The surface this binder covers is mostly greasy: helices lined with leucine, isoleucine, valine and proline, bordered by a proline-rich loop and dotted with arginines. It belongs to a Rpn family recombination-promoting nuclease/putative transposase from Cyanophyceae. The binder is a minibinder of two helices joined by a short loop. Every structure and every statement about binding here comes from computation, not from experiment.

Target sequence: MAKRADIGSKRLISLAPNAWVQWVTGNPQVRASQLLDAEFQWISRESDVIVKASSPEHSEFLILNELQLRYDQNMPQRMRNYVALAEEKYNLSANPVLINILPPPGTVTIENCYDKEFMGLKARQDYRVINLWEVEAELVLEQPLPPLFPFVPILKGGGSESKLRSAVQALRADQTLNQLEPLLEVV

Starting design: SEEEKKKMEEEYDKEAEKALEEYIKLAEKILKDKDLDKEDKKIAKQIKNIFKIISKLMKEFIKENQ

The two are predicted to dock like this:
């Protein structure tokens, strides 16, 4: 039975696609061109968002975005599967990114790769991990990065009344505000 | 062990619920400011609703794993 575990990630990313892809890749020259279908024949997850992008070094590639409310120990296997399926479907290289929203208990280790060896055969899949509680709220507000403005309270240094008031003002000043309200409730 | 795994998952759920409730209360505190204009009040309500939705999704996840 399909689960609706995401928070409307496709609509969130659509608010500022170029700002988003530049943020997750750490490269201000990356440009988003198209949000692609992430439906696969035997796997469909609403939290997966594929963005086709380009940069001066790579004319076309995929950014695979996986937003998770909390860390799942099966994520290395899941990220490997997503890359393989997306690259097969679109015949383009993928840059896989895992974005964790809620912090785990302090003893949990968050993996950033799939790394297995079986019968002398190796499989490795690296991916970028972004933990929202490690993202500086001040930098999000100053950059600006509008898709993260509503999440300021969970960002690093964002859990104060003064920071939430700053996020309100940033959203007021950003013309994407009118697109915000149905975004997370519909999904 | 399976018992240790279940205990860790329960700690996850408890800590997440507490954090989300704190963020909702923070937004509610701002909404009580009578000098907050109508547009800022609308935005603060939207931020509160985002955390309420996250809390609802978290609670649905806990139910499904019982």
């Amino acid at each position: 039975m399909a689960k609706r575990a995401d928070i409307g990630s496709k609509r969130l990313i659509s608010l500022a696609p170029n700002a988003w892809v530049q943020w997750v890749t750490g490269n201000p020259q990356v440009r988003a061109s198209q949000l692609l279908d992430a439906e696969f024949q035997w796997i469909s997850r609403e939290s997966d968002v594929i963005v086709k992008a380009s940069s001066p070094e790579h004319s076309e590639f995929l950014i695979l975005n996986e937003l998770q409310l909390r860390y799942d120990q099966n994520m290395p296997q899941r990220m490997r599967n997503y890359v393989a399926l997306a690259e097969e479907k679109y015949n383009l290289s993928a840059n896989p990114v895992l974005i964790n929203i809620l912090p785990p208990p302090g003893t949990v280790t968050i993996e950033n790769c799939y790394d297995k060896e079986f019968m002398g055969l190796k499989a490795r899949q690296d991916y970028r991990v972004i933990n929202l509680w490690e993202v500086e709220a001040e930098l999000v507000l100053e950059q600006p990065l509008p898709p993260l403005f509503p999440f300021v309270p969970i960002l690093k240094g964002g859990g104060s009344e003064s920071k939430l008031r700053s996020a309100v003002q940033a959203l007021r000043a950003d013309q994407t505000l009118n697109q915000l309200e149905p975004l997370l409730e519909v999904v | 062990s399976e018992e240790e795994k279940k205990k860790m998952e329960e700690e996850y759920d408890k800590e997440a619920e507490k954090a989300l409730e704190e963020y909702i209360k923070l937004a509610e505190k701002i909404l009580k400011d009578k000098d907050l204009d109508k547009e800022d009040k609308k935005i603060a309500k939207q931020i509160k609703n985002i955390f309420k939705i996250i809390s609802k999704l978290m609670k649905e996840f806990i139910k499904e794993n019982q």

In the starting model, helix 1 of the binder runs from the target's proline loop (Pro103 to Pro105) towards target Glu161 and Leu164. The binder's loop places Asp33 and Asp37 beside target Arg165 and Arg172. Helix 2 returns across target Val168, Leu171, Pro150 and Leu69. The starting design is the first baseline.

### Step 1: positions 30 and 37

The edits are p.Ile30Arg, late in helix 1, and p.Asp37Gln, in the loop. The pair ranks far lower, and the baseline stays. In the baseline, Ile30 rests against target Glu161, Leu164 and Arg165, while Asp37 forms a salt bridge with target Arg172. The variant has no reliable modelled pose, so its new contacts cannot be read. Glutamine carries no charge, so the salt bridge to Arg172 is probably one loss; the share due to Arg30 is unresolved.

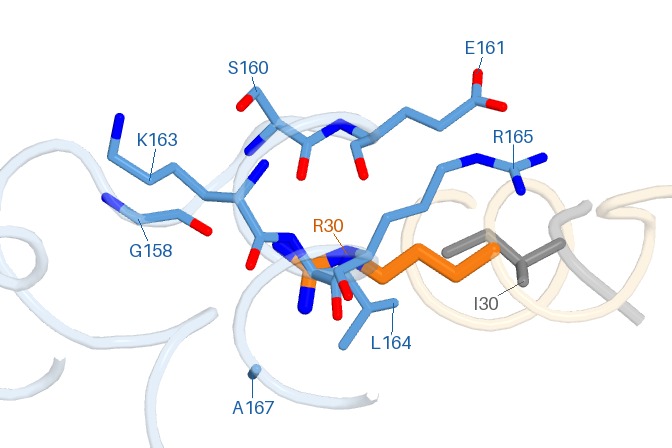
Close-up of p.Ile30Arg laid onto the earlier design's pose, with the old side chain gray, the new one orange and target residues including Glu161, Leu164 and Arg165 blue. Here and below, any dashes link polar atoms that lie close in one sampled model; the text counts only contacts that most of the models share.

### Step 2: positions 12 and 30

This step combines p.Tyr12His, in the first half of helix 1, with p.Ile30Val. Predicted binding is weaker, so neither edit is kept. Baseline Tyr12 lies on target Arg70, Pro104 and Pro105, and Ile30 covers the same three target residues as before. The model does not place this variant with confidence. Both replacements are modest, and the contacts offer no clear reason for the drop.

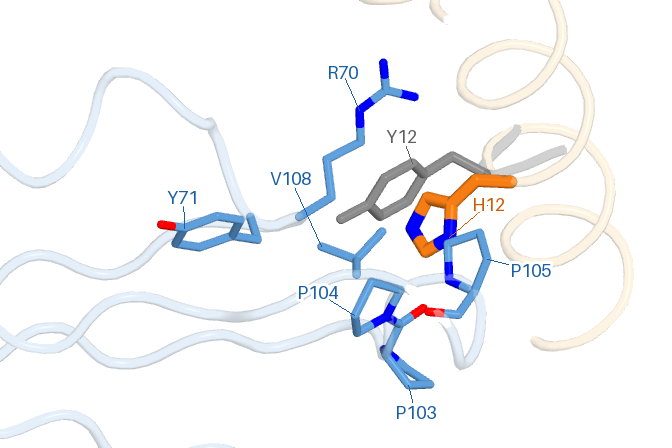
Close-up of p.Tyr12His laid onto the earlier design's pose, near target Arg70, Pro104 and Pro105.

### Step 3: positions 8 and 30

Here p.Met8Phe, near the start of helix 1, joins p.Ile30Val. Computed binding goes up by a large margin, and the double variant becomes the baseline. Met8 touches only target Val108; Phe8 reaches both Pro105 and Val108. Val30 keeps all of Ile30's partners: target Glu161, Leu164 and Arg165. Binder Ala16 and Leu26 also gain contacts, with target Leu102 and Pro153, while Ile54 and Leu57 let go of target Leu69. The larger aromatic ring at position 8 probably helps by covering more of the greasy loop, though the two edits are not separated.

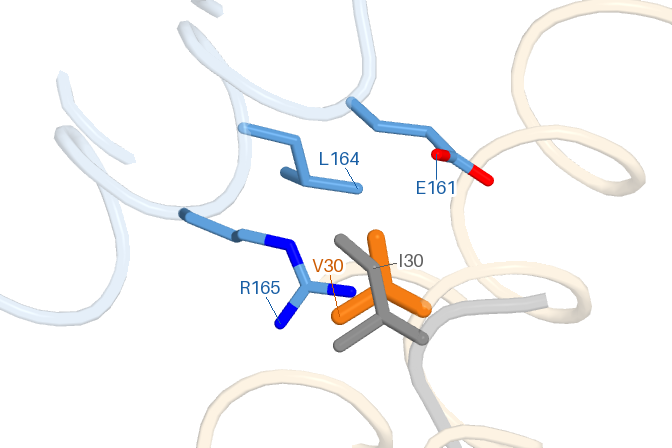
Close-up of p.Ile30Val beside target Glu161, Leu164 and Arg165.

### Step 4: positions 12 and 43

The edits are p.Tyr12His again and p.Ile43Gly, early in helix 2. This variant ranks far lower than the baseline, which is unchanged. Tyr12 now spans target Arg70, Tyr71 and Pro103 to Pro105, and its side chain hydrogen-bonds to the backbone of target Leu102. Ile43 fills a patch made by target Val168, Leu171, Arg172 and Leu177. No trustworthy pose emerges for the variant. Glycine has no side chain to fill that patch, which may contribute, but the pair cannot be untangled.

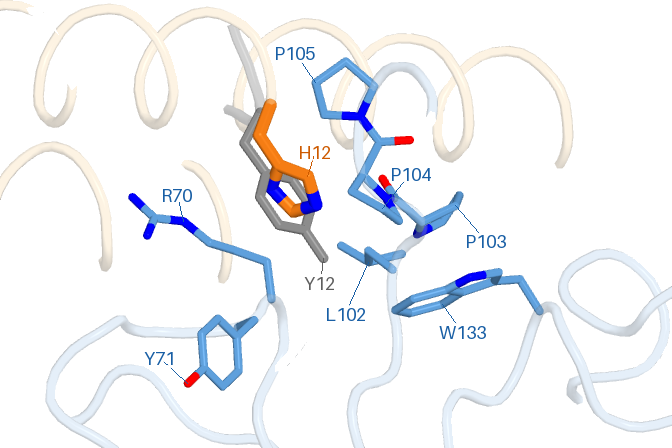
Close-up of p.Tyr12His laid onto the earlier design's pose, near target Arg70, Tyr71 and Pro103 to Pro105.

### Step 5: positions 13 and 58

Two edits near target Arg70 are made together: p.Asp13Tyr in helix 1 and p.Met58Gln late in helix 2. Predicted binding is weaker, and the baseline is retained. Asp13 loses its salt bridge with Arg70, and Tyr13 makes only slight contact there. Gln58 gives up target Leu69 but hydrogen-bonds to Arg70 and touches Leu102. Binder Glu9 now forms a salt bridge with Arg70, so charge pairing at that arginine survives. Ala16 and Leu20 both lose target Leu102, yet the contacts do not settle which change matters most.

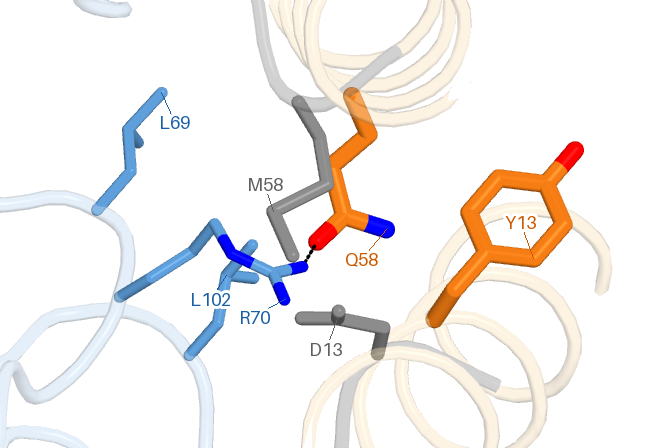
Close-up of p.Asp13Tyr and p.Met58Gln around target Leu69, Arg70 and Leu102.

### Step 6: positions 30 and 51

Arginine returns to helix 1 as p.Val30Arg, alongside p.Phe51Ile in the middle of helix 2. The result ranks far lower, and the edits are dropped. Val30 sits on target Glu161, Leu164 and Arg165; Phe51 covers target Pro153 and Ile154. The variant's pose is too uncertain to show what replaces these contacts. A likely problem is placing a positive charge next to target Arg165, where valine is neutral.

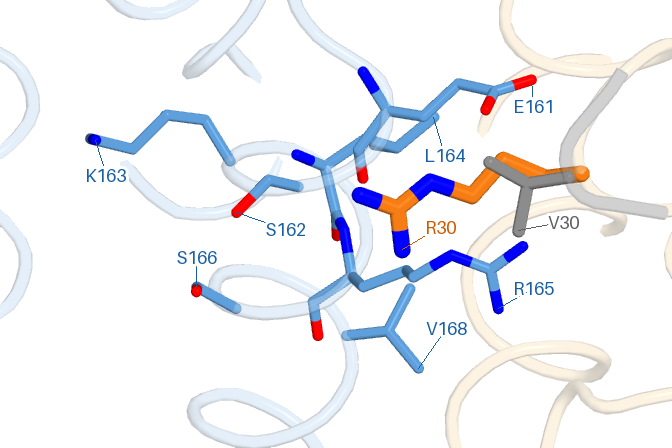
Close-up of p.Val30Arg laid onto the earlier design's pose, near target Glu161, Leu164 and Arg165.

### Step 7: positions 16, 46, 51 and 61

Four edits arrive at once: p.Ala16Ile in helix 1, and p.Gln46Leu, p.Phe51Met and p.Phe61Tyr along helix 2. Computed binding goes up, and all four enter the baseline. Ile16 extends from target Leu102 to Pro103. Gln46 had paired with target Glu181, whereas Leu46 lies among Leu180, Leu183 and Leu184. Met51 still covers Pro153 and Ile154, and Tyr61 still rests on Arg70. Replacing polar glutamine with leucine plausibly suits that leucine-rich patch, but no single edit can claim the gain.

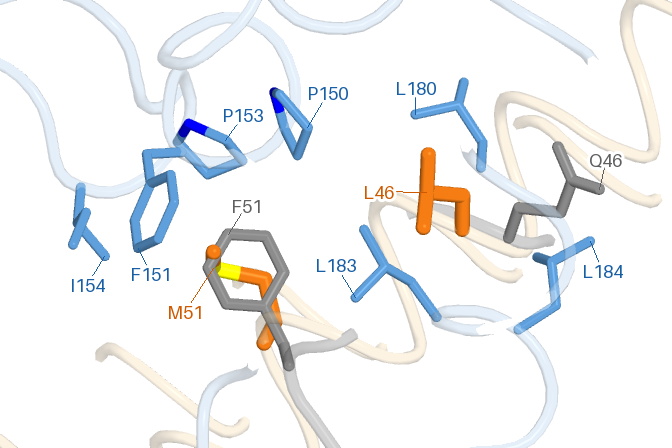
Close-up of p.Gln46Leu and p.Phe51Met beside target Pro150, Pro153, Ile154, Leu180, Leu183 and Leu184.

### Step 8: positions 36 and 61

The loop edit p.Leu36Lys is paired with p.Tyr61Gln near the end of helix 2. Against the baseline, the variant ranks far lower and goes no further. Leu36 had only a glancing contact with target Arg165; Lys36 brings a second positive charge close to it. Gln61 swaps Arg70 for target Leu69. Several new contacts appear elsewhere, including Leu46 with target Pro150, without rescuing the result. Repulsion between Lys36 and Arg165 is a reasonable suspect, although the loss of Tyr61 may also count.

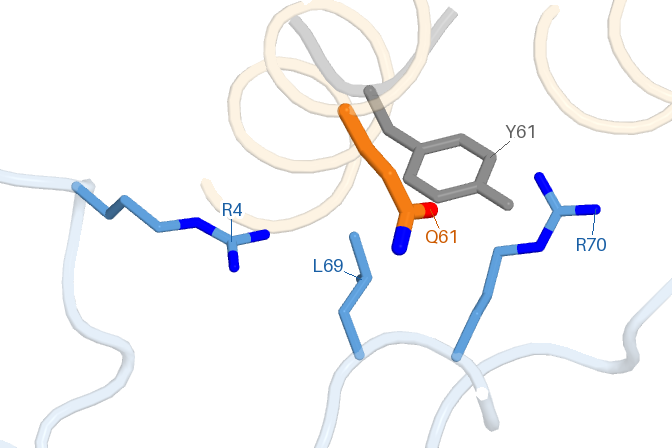
Close-up of p.Tyr61Gln near target Arg4, Leu69 and Arg70.

### Step 9: positions 23 and 44

The edits are p.Tyr23Ala, in the later half of helix 1, and p.Ala44Met, in helix 2. Predicted binding is weaker, so the baseline stands. Tyr23 covers target Pro153, Ile154 and Gly159; Ala23 keeps only a trace of contact with Pro153. Met44 moves the other way, gaining a hold on target Leu164 and Val168, but binder Val30 and Ile47 both lose Leu164. The likeliest cost is the missing bulk at position 23, which Met44 does not repay.

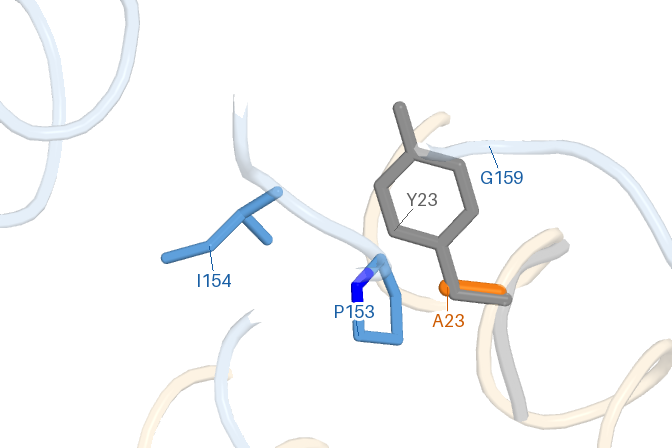
Close-up of p.Tyr23Ala beside target Pro153, Ile154 and Gly159.

### Step 10: positions 9, 12, 37 and 43

This step makes p.Glu9Asp and p.Tyr12Arg in helix 1, p.Asp37Gln in the loop and p.Ile43Asp in helix 2. The combination ranks far lower, leaving the baseline as it is. It puts at risk Glu9's contacts with target Pro105 and Thr107, Tyr12's cover over Pro103 to Pro105, Asp37's salt bridge with Arg172, and Ile43's packing against Val168, Leu171, Arg172 and Leu177. The modelled pose is not dependable. An acid at position 43 probably sits poorly among target leucines, but with four edits the blame cannot be divided.

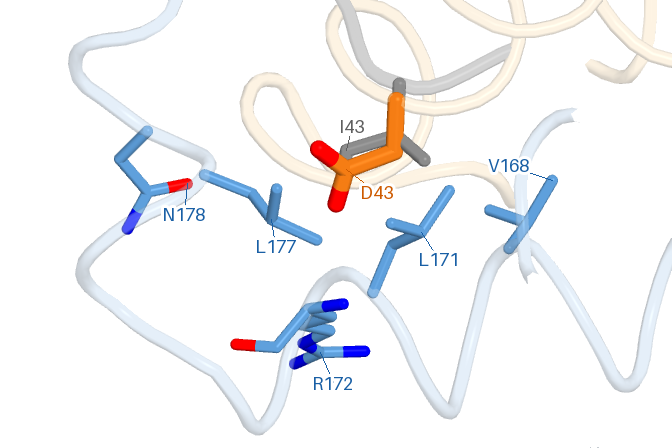
Close-up of p.Ile43Asp near target Val168, Leu171, Arg172 and Leu177.

### Step 11: positions 9 and 47

Here p.Glu9Lys reverses a charge in helix 1, and p.Ile47Ala trims a side chain in helix 2. Computed binding goes down by a large margin, and neither edit is carried forward. Lys9 stays on target Pro105 but loses the hydrogen bond to Thr107. Ile47 had rested on target Pro153 and Leu164; Ala47 only grazes Pro150 and Leu164. Alanine is probably too small to fill this greasy spot, though the charge reversal may share the cost.

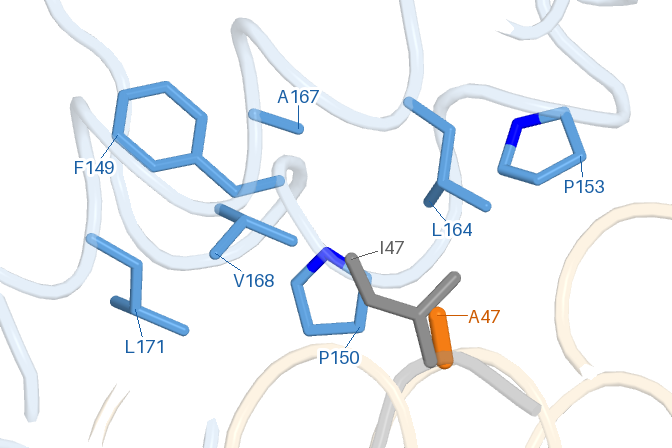
Close-up of p.Ile47Ala near target Pro150, Pro153, Leu164 and Leu171.

### Step 12: positions 12 and 50

The edits are p.Tyr12Leu in helix 1 and p.Ile50Val in helix 2. The pair ranks lower, and the baseline is kept. Tyr12 lies on target Pro103 to Pro105 and its side chain hydrogen-bonds to the backbone of Pro104. Leu12 has only weak contact with Pro104 and Gly106. Val50 keeps Ile50's contacts with target Pro150 and Phe151. The difference therefore probably lies at position 12, where leucine cannot form a side-chain hydrogen bond.

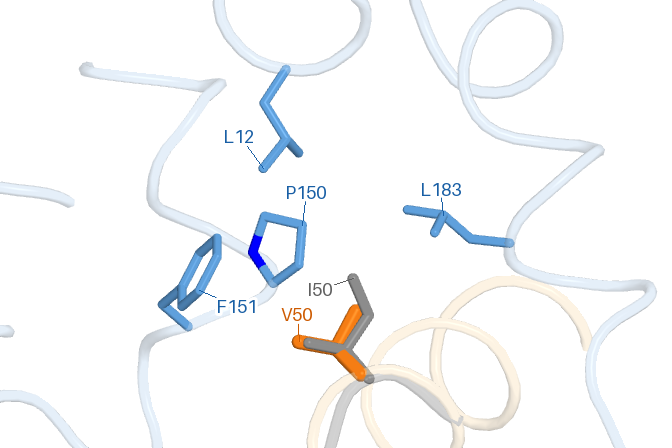
Close-up of p.Ile50Val beside target Pro150 and Phe151.

### Step 13: positions 43, 55, 58 and 61

Four edits fall in helix 2: p.Ile43Lys, p.Ser55Pro, p.Met58Tyr and p.Tyr61Val. Predicted binding is far weaker, and the baseline does not change. Ile43 fills the patch around target Leu171 and Leu177, Met58 touches Leu102, and Tyr61 covers Arg70; Ser55 has no steady target contact. The variant's pose cannot be trusted. Proline commonly disrupts a helix when placed within it, so Pro55 may do harm without ever touching the target, but the edits are not isolated.

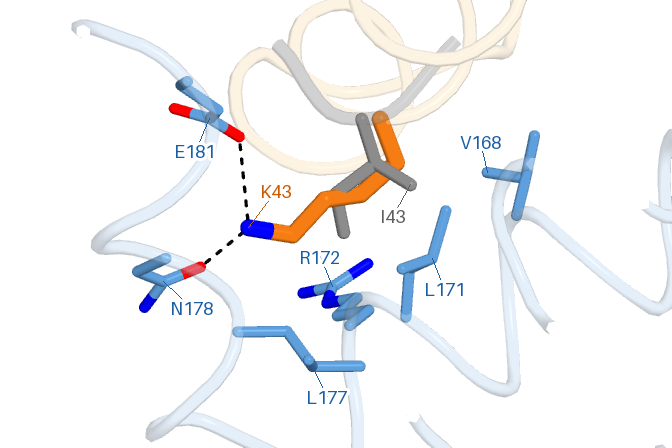
Close-up of p.Ile43Lys near target Val168, Leu171, Arg172 and Leu177.

### Step 14: positions 12 and 40

p.Tyr12His appears once more, now with p.Asp40Glu at the start of helix 2. Computed binding goes up, and both edits join the baseline. His12 keeps contact with target Pro103 to Pro105, and its side chain hydrogen-bonds to the backbone of Pro103 and Pro104. Glu40 retains the negative charge and rests on target Val168 and Arg172, though the model no longer shows the salt bridge that Asp40 made. Histidine is polar and aromatic, which plausibly suits this loop here, even though the same edit accompanied weaker predictions in two earlier backgrounds.

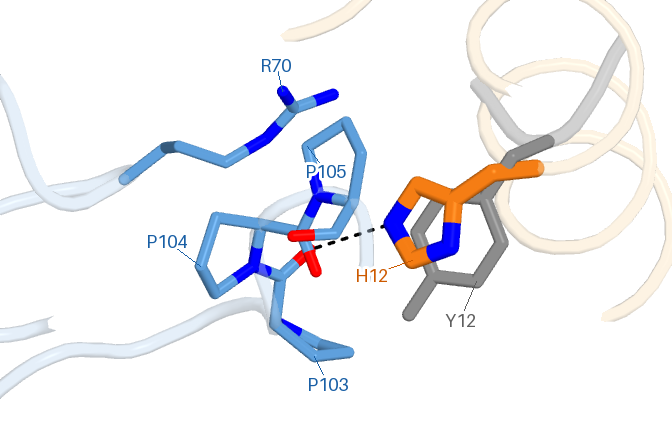
Close-up of p.Tyr12His beside target Arg70 and Pro103 to Pro105.

### Step 15: positions 37 and 54

The loop edit p.Asp37Tyr is tested with p.Ile54Phe in helix 2. This variant ranks far lower, so the baseline remains. Phe54 loses target Leu102 but adds Ile7, Leu69 and Ile154 to its contacts. Tyr37 still lies against Arg172, but the salt bridge is gone. The lost negative charge at position 37 probably outweighs the wider greasy contact at position 54.

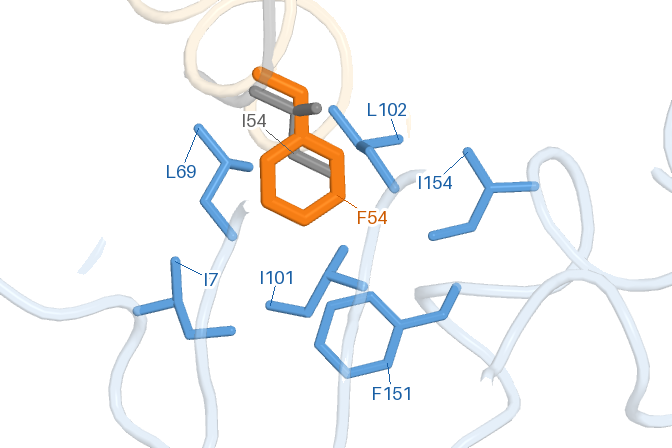
Close-up of p.Ile54Phe near target Ile7, Leu69, Ile101, Phe151 and Ile154.

### Step 16: positions 43 and 58

Glycine returns in helix 2 as p.Ile43Gly, together with p.Met58Asn. Predicted binding is stronger, and the pair becomes part of the baseline. Gly43 keeps only faint contact with target Val168, Leu171 and Leu177. Nearby, Ile47 picks up Ala167 and Leu171, and the Asn49 side chain hydrogen-bonds to the backbone of Leu184. Asn58 holds on to Leu102 and adds a hydrogen bond to Arg70. That polar contact may help offset the loss at position 43, but which edit drives the gain is unknown.

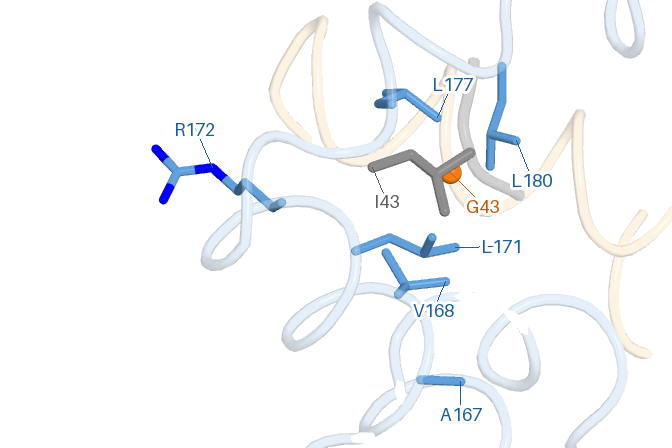
Close-up of p.Ile43Gly near target Ala167, Val168, Leu171, Arg172 and Leu177.

### Step 17: positions 20 and 30

Both edits lie in helix 1: p.Leu20Ile and p.Val30Gly. The pair ranks far lower and is set aside. Ile20 gains target Leu102, where Leu20 had only brushed Ile154. Val30 had covered Leu164 and Arg165, whereas Gly30 has no steady target contact. Glu40 also loses its hydrogen bond to target Gln169. Without a side chain, glycine leaves the greasy spot at position 30 empty, the most likely cost.

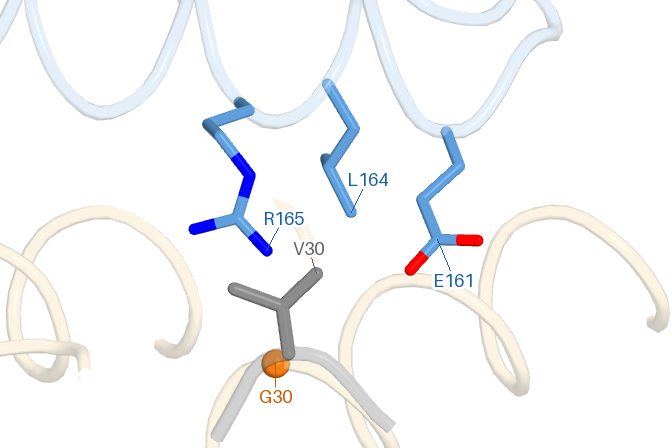
Close-up of p.Val30Gly beside target Glu161, Leu164 and Arg165.

### Step 18: positions 36 and 57

The edits are p.Leu36Glu in the loop and p.Leu57Phe in helix 2. Computed binding goes down, and the baseline is unchanged. This happens despite local gains: Glu36 forms a salt bridge with target Arg165, and Phe57 adds Ala5 to its existing contact with Leu69. Meanwhile Val30 loses Leu164 and Ile47 loses Ala167. Those losses may matter, but the contacts do not fully explain the drop.

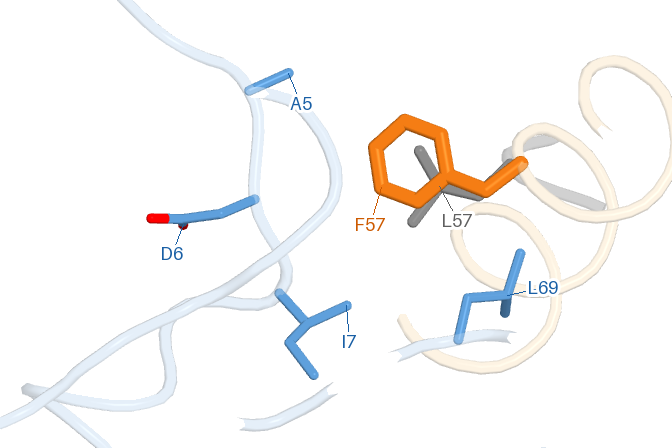
Close-up of p.Leu57Phe near target Ala5, Ile7 and Leu69.

### The final design

The best design overall is the baseline set at step 16, which ranks far higher than the starting design. It carries Phe8, His12, Ile16, Val30, Glu40, Gly43, Leu46, Met51, Asn58 and Tyr61.

Final design: SEEEKKKFEEEHDKEIEKALEEYIKLAEKVLKDKDLDKEEKKGAKLIKNIMKIISKLNKEYIKENQ

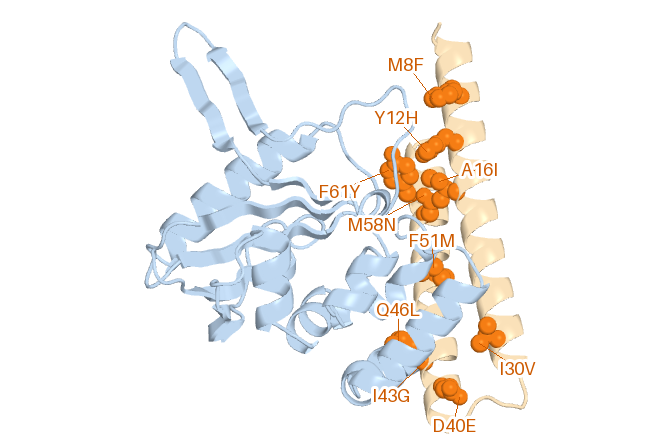
The whole final complex, with the target pale blue, the binder pale orange and the side chains that differ from the start shown as orange spheres.

### What this target wants from a binder

The predictions favor greasy side chains along the faces of both helices. Position 30 wants a compact branched one: valine keeps its place against target Leu164, while arginine and glycine both accompany large drops. Bulk also appears useful at positions 23 and 47, where alanine loses contact, and leucine at position 46 matches a leucine-rich patch.

The arginines call for a different chemistry. Asp37 faces target Arg172, and each variant that replaces it, with glutamine or tyrosine, ranks far lower, always alongside other edits. Near target Arg165, a lysine at position 36 is best avoided; a glutamate there makes a salt bridge but brings no predicted gain with its partner edit. At target Arg70, Asp13, Asn58 and Tyr61 together form the favored set.

The proline loop suits Phe8 and a polar aromatic residue at position 12. Tyrosine and histidine both serve there, though histidine does so only in some backgrounds; leucine and arginine accompany weaker predictions. Position 43 also depends on context: glycine is accepted alongside Asn58 but not in the earlier pairing with His12, and variants with aspartate or lysine there rank far lower. Because edits were always tested in company, these preferences are best treated as predictions to test one at a time.